# A minibinder on the helices of yeast Aim41

The binder covered a helical, highly charged surface of Altered inheritance of mitochondria protein 41 (Aim41), a mitochondrial protein from Saccharomycetaceae. The 65-residue minibinder met this surface mainly with its second helix.

Target sequence: MNFMLRRNGGQFQKFGFFIRCNSTESFYSKAILGLKKDLKQAMLAKDDLKKTTIRNMLSTIKNKEIDAKDTKFDEFTLFGIYSKLINQRKDSISDYLKNNREDLAGKEEQELKLIQTYLDSLPIASPQEIDTKVEKFLNDLKEKEGTVPMKDVFSKVDWNTLTKEWKASQSMIKSSIVSKYKNIF

Starting binder: SVRALEIRFYRILKRLRRIVEEAKARVRRRGGGENEEEILEALDYIQLKLANIEYTFRRAIVPLQ

Backbone model:
């Protein structure tokens, strides 16, 4: 008998288990080591796109560590960084297309897709998963208590428990609540 | 022109990257130096700063395209 099979094979063993094993700290350090490994591979392959993109990611991470050196760095830190880098690429794509520079927009899109793969590897719920859970939460709240002012909705959330259970930061959940509130209440 | 500026910038950036890589190779070839790890870490940091400068430049010229 194989405990790896009890964990549904090897593909999730790095995943579901390691919430209990300081996965937050372990995952942050492992992700950065993974980026450094991927950079080395890109240098050996002479892949300029990957080298440039990963160097920018590592530089942004290092700057964050220097600027906020006494704070906890975890997967939500990486989520914020990668999301910002992706949004910058989206803005550049929009501007390049407005100026008929589809060649430059294409380069930005390739970088965006690469960063997106790293963002998707984070053990954090997708925006769609968060929106679904928020909608259920707000509908249940409406059924129990009727119309509730938005500030009171925030006070009814157990942020410590919910952020862990939903694998979502407080700001991610708040943003979803703000966007969904008007449609439900 | 913005195109000429872009070409000049990337030519300079490529040269700076080459200089840093050669410096790292030279430090490694000496091996076991008293400050080897500290020097390699400083050169790594310089490489990361070059990446930041590159992206800052790209963002700065987007509205000029």
């Amino acid at each position: 008998m194989n405990f790896m099979l009890r964990r549904n094979g090897g593909q999730f063993q790095k995943f579901g288990f390691f919430i209990r094993c300081n996965s937050t700290e372990s995952f942050y350090s492992k992700a950065i080591l993974g980026l450094k490994k991927d950079l080395k591979q890109a240098m050996l392959a002479k892949d300029d796109l990957k080298k440039t993109t990963i160097r920018n990611m590592l530089s942004t991470i290092k700057n964050k560590e220097i600027d906020a050196k006494d704070t906890k760095f975890d997967e939500f830190t990486l989520f914020g960084i990668y999301s910002k880098l992706i949004n910058q690429r989206k803005d550049s794509i929009s501007d390049y297309l407005k100026n008929n520079r589809e060649d430059l927009a294409g380069k930005e899109e390739q970088e965006l897709k690469l960063i997106q793969t790293y963002l998707d590897s984070l053990p954090i719920a997708s925006p769609q998963e968060i929106d679904t859970k928020v909608e259920k939460f707000l509908n249940d709240l409406k059924e129990k208590e009727g119309t509730v002012p938005m500030k009171d909705v925030f006070s009814k959330v157990d942020w410590n428990t919910l952020t862990k259970e939903w694998k979502a930061s407080q700001s991610m959940i708040k943003s979803s609540i703000v966007s969904k509130y008007k449609n439900i209440f | 022109s913005v195109r000429a500026l872009e070409i000049r910038f990337y030519r300079i950036l490529k040269r700076l990257r080459r200089i840093v890589e050669e410096a790292k190779a030279r430090v490694r070839r000496r091996g076991g130096g008293e400050n080897e790890e500290e020097i390699l870490e400083a050169l790594d940091y310089i490489q990361l700063k070059l990446a930041n400068i590159e992206y800052t430049f790209r963002r700065a010229i987007v509205p000029l395209q």

At one end of the site lay the target's Arg55 and Lys62, in the middle its Gln88 and Arg89, and at the far end its Asp95 and Tyr96. All structures and outcomes here are a model's predictions, plausible but never checked by experiment. Each variant was compared with the baseline, the best design up to that point.

## The middle of the second helix

E54V + Y55F was predicted to be damaging. The binder's Glu54 had only grazed the target's Thr52, while its Tyr55 rested against Asn56, Gln88 and Arg89. The variant could not be placed reliably, though removing a charge and a hydroxyl may have suited this polar patch poorly.

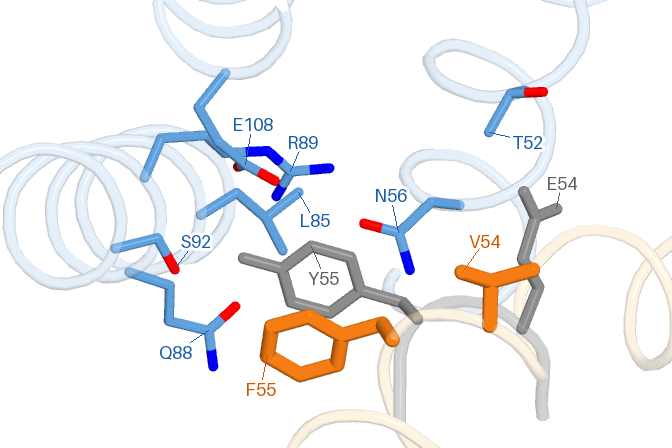
E54V + Y55F laid onto the baseline pose, with old side chains gray, new ones orange, and target residues such as Thr52 and Arg89 blue. Only one of the repeated predictions is pictured each time, with dashes for its possible hydrogen bonds; the description keeps to bonds found in a majority of the models.

With L48Q + Y55R, predicted binding was essentially unchanged, although the binder sat differently. Its Leu48 had packed against the target's Leu58, Ser59 and Lys62, whereas Gln48 hydrogen-bonded to Gln88. The new arginine formed salt bridges with the target's Glu108 and Glu111 but pressed against Arg89, so attraction and repulsion may have balanced.

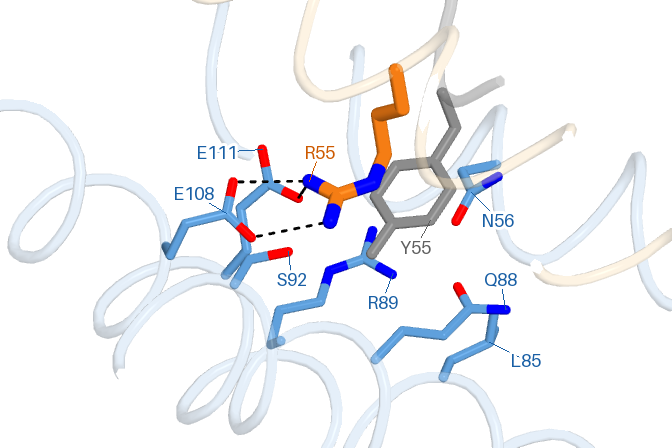
Y55R near the target's Arg89, Glu108 and Glu111.

Y55N + R59Q reduced predicted binding and left the pose uncertain. Both replacements were shorter, plausibly sacrificing the tyrosine's packing and the hydrogen bonds from the binder's Arg59 to the target's Ser92 and Gln88 backbone.

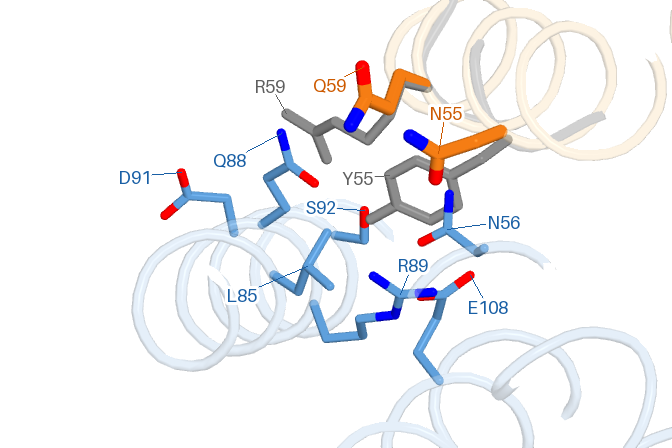
Y55N + R59Q on the baseline pose, near the target's Gln88, Arg89 and Ser92.

L48S + N52Q was predicted to be damaging, with no dependable pose. The binder's Asn52 had merely brushed the target's Ser59 and Asn63. Leu48 had more to lose, since serine offers little of leucine's packing surface.

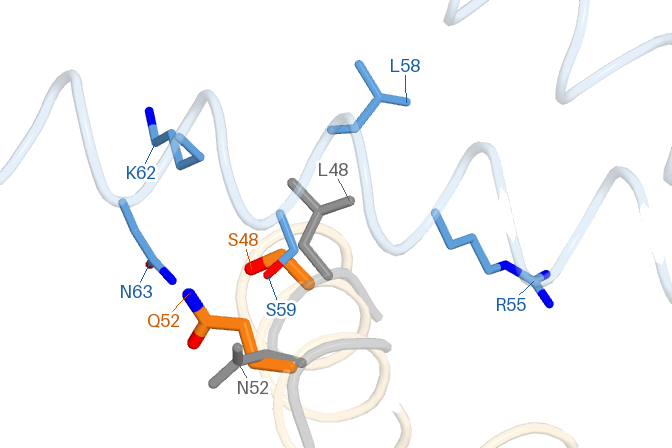
L48S + N52Q on the baseline pose, near the target's Leu58, Ser59 and Asn63.

Y45F + Y55F was predicted to be tolerated, a tentative result because its placement was unresolved. Phenylalanine preserved the rings that had lain against the target's Lys62 and Arg89, so the hydroxyls may have mattered little here. The original baseline stayed.

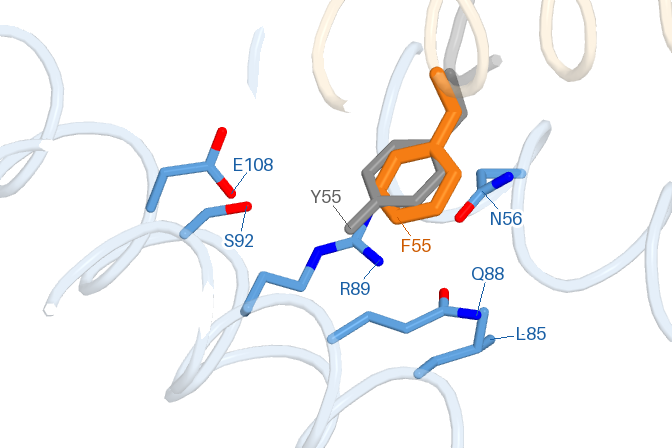
Y55F near the target's Asn56, Gln88 and Arg89.

Predicted binding fell with L48F + A51R, and no convincing pose emerged. The binder's Ala51 had sat against the target's Arg55, where another arginine could bring both crowding and repulsion. The bulkier Phe48 may also have fitted badly.

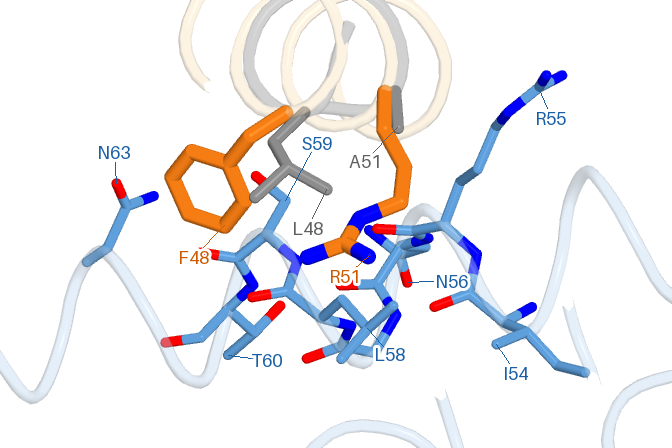
L48F + A51R on the baseline pose, near the target's Arg55, Leu58 and Ser59.

## Arg55 and the Tyr96 patch on the target

R17E + V62F greatly improved predicted binding and became the baseline. On the binder's first helix, Arg17 had sat near the target's like-charged Arg55, and Glu17 turned that encounter into a salt bridge. Val62 had touched the target's Ser92, Asp95 and Tyr96; the larger Phe62 kept the latter two and reached Asn99 and Leu104. The pose shifted, letting the binder's Gln47 pack against and hydrogen-bond to Arg55, though its Lys24 also drew near that positive charge. Either mutation, or both, could explain the gain.

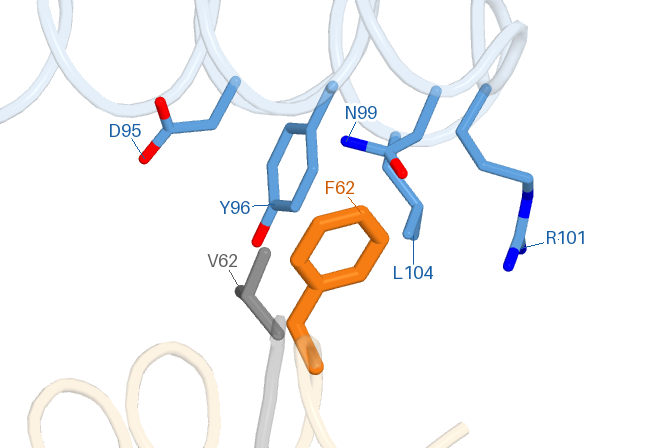
V62F by the target's Tyr96, Asn99 and Leu104, with the old binder laid onto the new pose.

Q47G + Y55R was predicted to be severely damaging, and the pose became uncertain. Glycine removed the side chain holding the target's Arg55, and it tends to destabilize helices. Also gone was the binder's Tyr55, which by now packed on the target's Arg89 and hydrogen-bonded to Ser92 and Glu108.

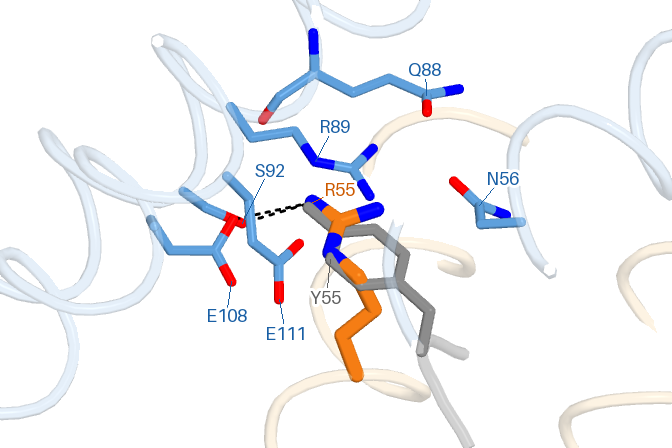
Y55R near the target's Arg89, Ser92 and Glu108.

Q47G + L48Q also sharply reduced predicted binding, with no trustworthy placement. Both original residues had packed on the target's Arg55. The glycine shared by these two variants was the natural suspect, although it was never tested alone.

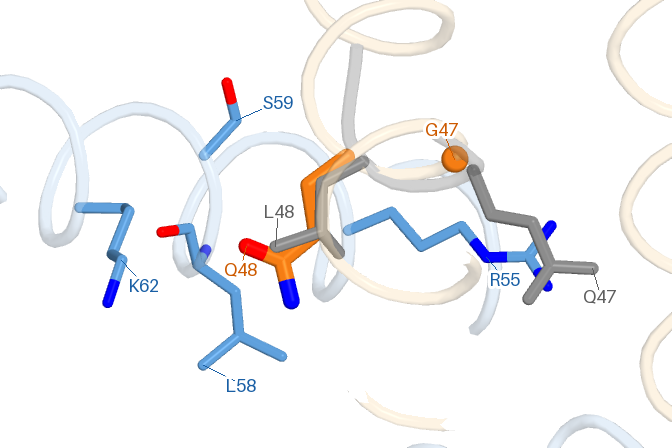
Q47G + L48Q near the target's Arg55, Leu58 and Ser59.

E21A + N35D was predicted to be damaging. Alanine erased a salt bridge between the binder's Glu21 and the target's Arg55, while binder loop position 35 made no lasting contact before or after. The lost bridge may have contributed, even though the binder's Lys24 no longer sat near that arginine.

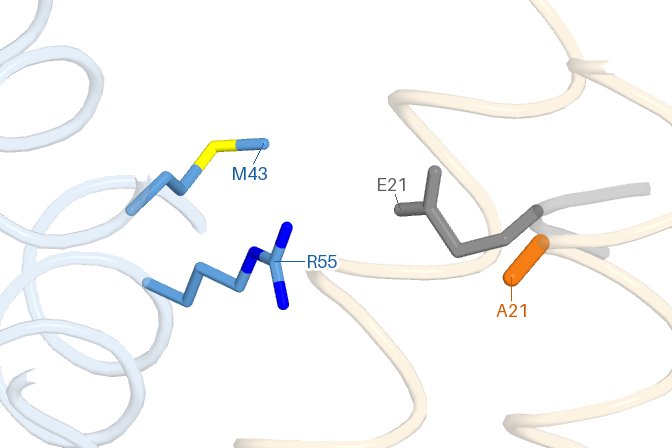
E21A near the target's Met43 and Arg55.

Predicted binding dropped steeply with E54L + F62V, which had no reliable pose. Returning to valine presumably gave up the reach to the target's Asn99 and Leu104. However, the binder also lost Glu54, at the edge of the target's Thr52, as it had in an earlier damaging pair.

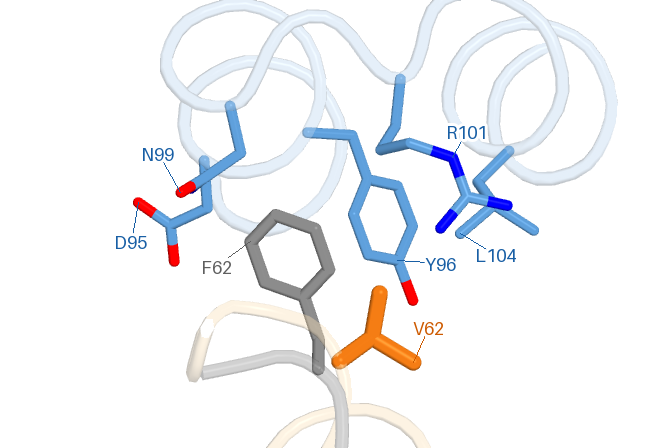
F62V near the target's Tyr96, Asn99 and Leu104.

## Around the target's Leu58 and Lys62

E21D + Y45D was predicted to be advantageous and was carried forward. The binder's Tyr45 had simply leaned on the target's Lys62, whereas Asp45 formed a salt bridge with it. The shorter Asp21 lost its bridge to the target's Arg55, and hydrogen bonds from the binder's Lys49 and Tyr55 to Asn63 and Glu108, respectively, disappeared. The new charge pair seemed the likeliest benefit, and the bridge from position 21 was evidently dispensable in this setting.

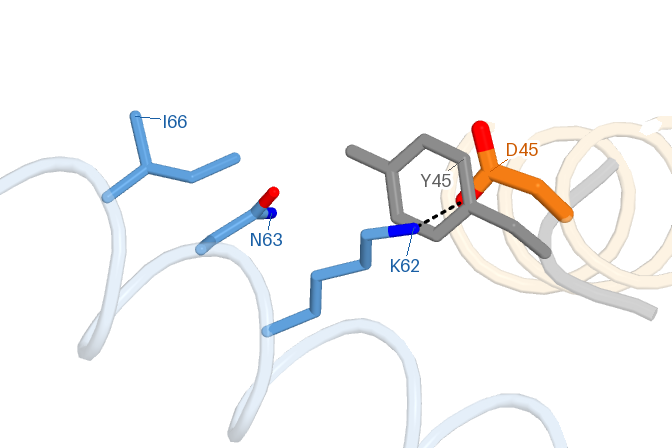
Y45D near the target's Lys62, Asn63 and Ile66.

L48E + F62G reduced predicted binding. The binder's Glu48 kept leucine's packing on the target's Arg55, Leu58 and Ser59, and traded a backbone hydrogen bond for a salt bridge to Lys62. Gly62, however, scarcely reached the target's Tyr96 and Asn99. Losing the ring probably outweighed the new bridge and the small gains elsewhere.

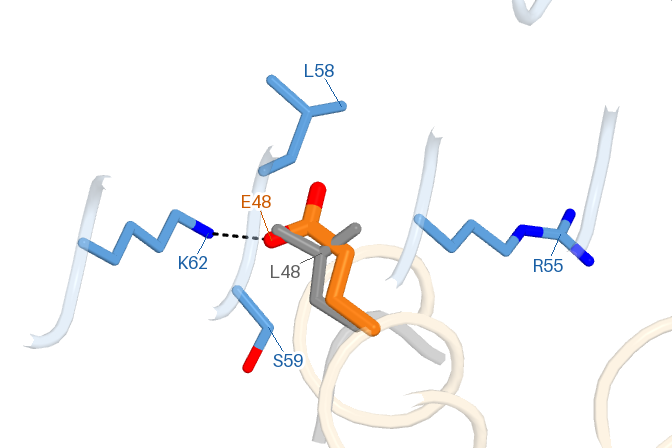
L48E near the target's Arg55, Leu58 and Lys62.

L48K + F62S was predicted to be highly damaging, and its placement was unclear. Serine could hardly replace the ring against the target's Tyr96 and Leu104, and lysine added positive charge where the baseline had faced the target's Arg55 and Lys62.

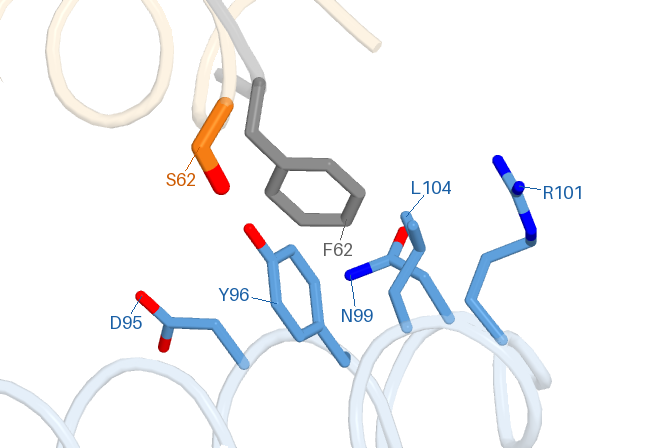
F62S on the baseline pose, near the target's Tyr96 and Leu104.

K24W + Q47Y brought a large fall in predicted binding and no credible pose. It removed the binder's Lys24 from beside the target's Arg55, which might have eased repulsion, but it also replaced the hydrogen-bonding Gln47. Two large rings may have crowded that arginine.

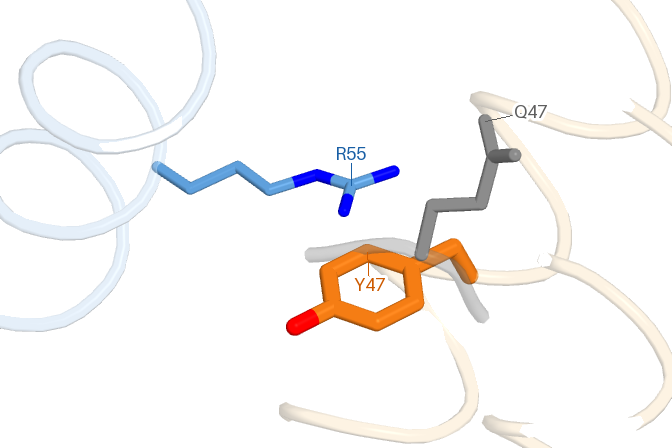
Q47Y beside the target's Arg55.

D44E + L48Q improved predicted binding and was kept. The binder's Asp44 had made no stable contact, but glutamate, one carbon longer, formed a salt bridge with the target's Arg55. Gln48 still packed on Arg55 and Leu58 while losing leucine's contacts with Ser59. The binder's Arg59 exchanged its hydrogen bond to the target's Ser92 for packing on Gln88. Since L48Q had brought no gain in earlier pairings, Glu44 was the more plausible contributor.

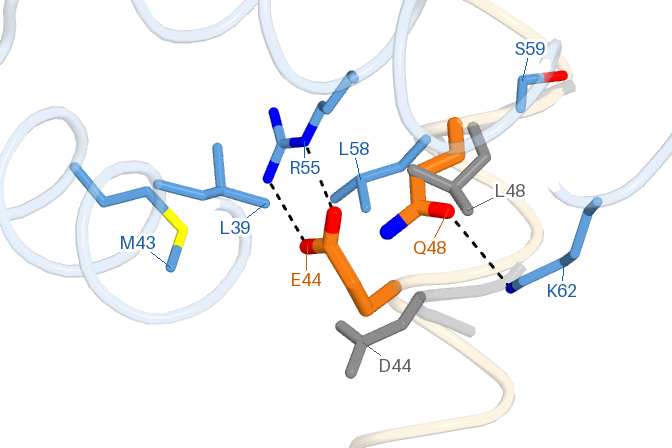
D44E + L48Q near the target's Arg55, Leu58 and Lys62.

## The whole interface

That variant was the best overall, combining R17E + E21D + D44E + Y45D + L48Q + V62F. Its interface was modelled with confidence, and its predicted binding was far better than the starting design's.

Final binder: SVRALEIRFYRILKRLERIVDEAKARVRRRGGGENEEEILEALEDIQQKLANIEYTFRRAIFPLQ

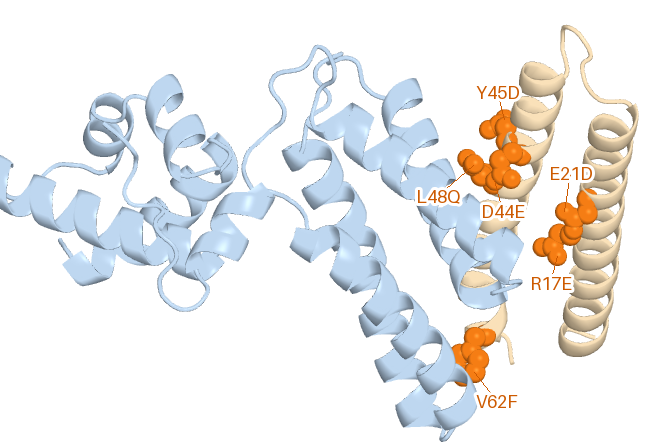
The final complex, with the target pale blue, the binder pale orange, and side chains that differ from the start as orange spheres.

Because mutations came in pairs, individual preferences remained inferences. The predictions favored acidic side chains facing the target's Arg55 and Lys62, supplied by the binder's Glu44 and Asp45; Glu17 no longer showed a contact in the final model. Around the target's Arg55, they favored a hydrogen-bonding glutamine at binder position 47, leucine or glutamine at 48, and a small alanine at 51.

In the middle, the binder kept Tyr55 and Arg59 against the target's Gln88, while its Arg58, never mutated, bridged to Glu108 and Glu111. At the far end, the predictions favored a large hydrophobic ring at binder position 62, covering the target's Tyr96 and Leu104. They argued against shrinking that ring, placing glycine at binder position 47, or adding bulk or positive charge beside the target's Arg55.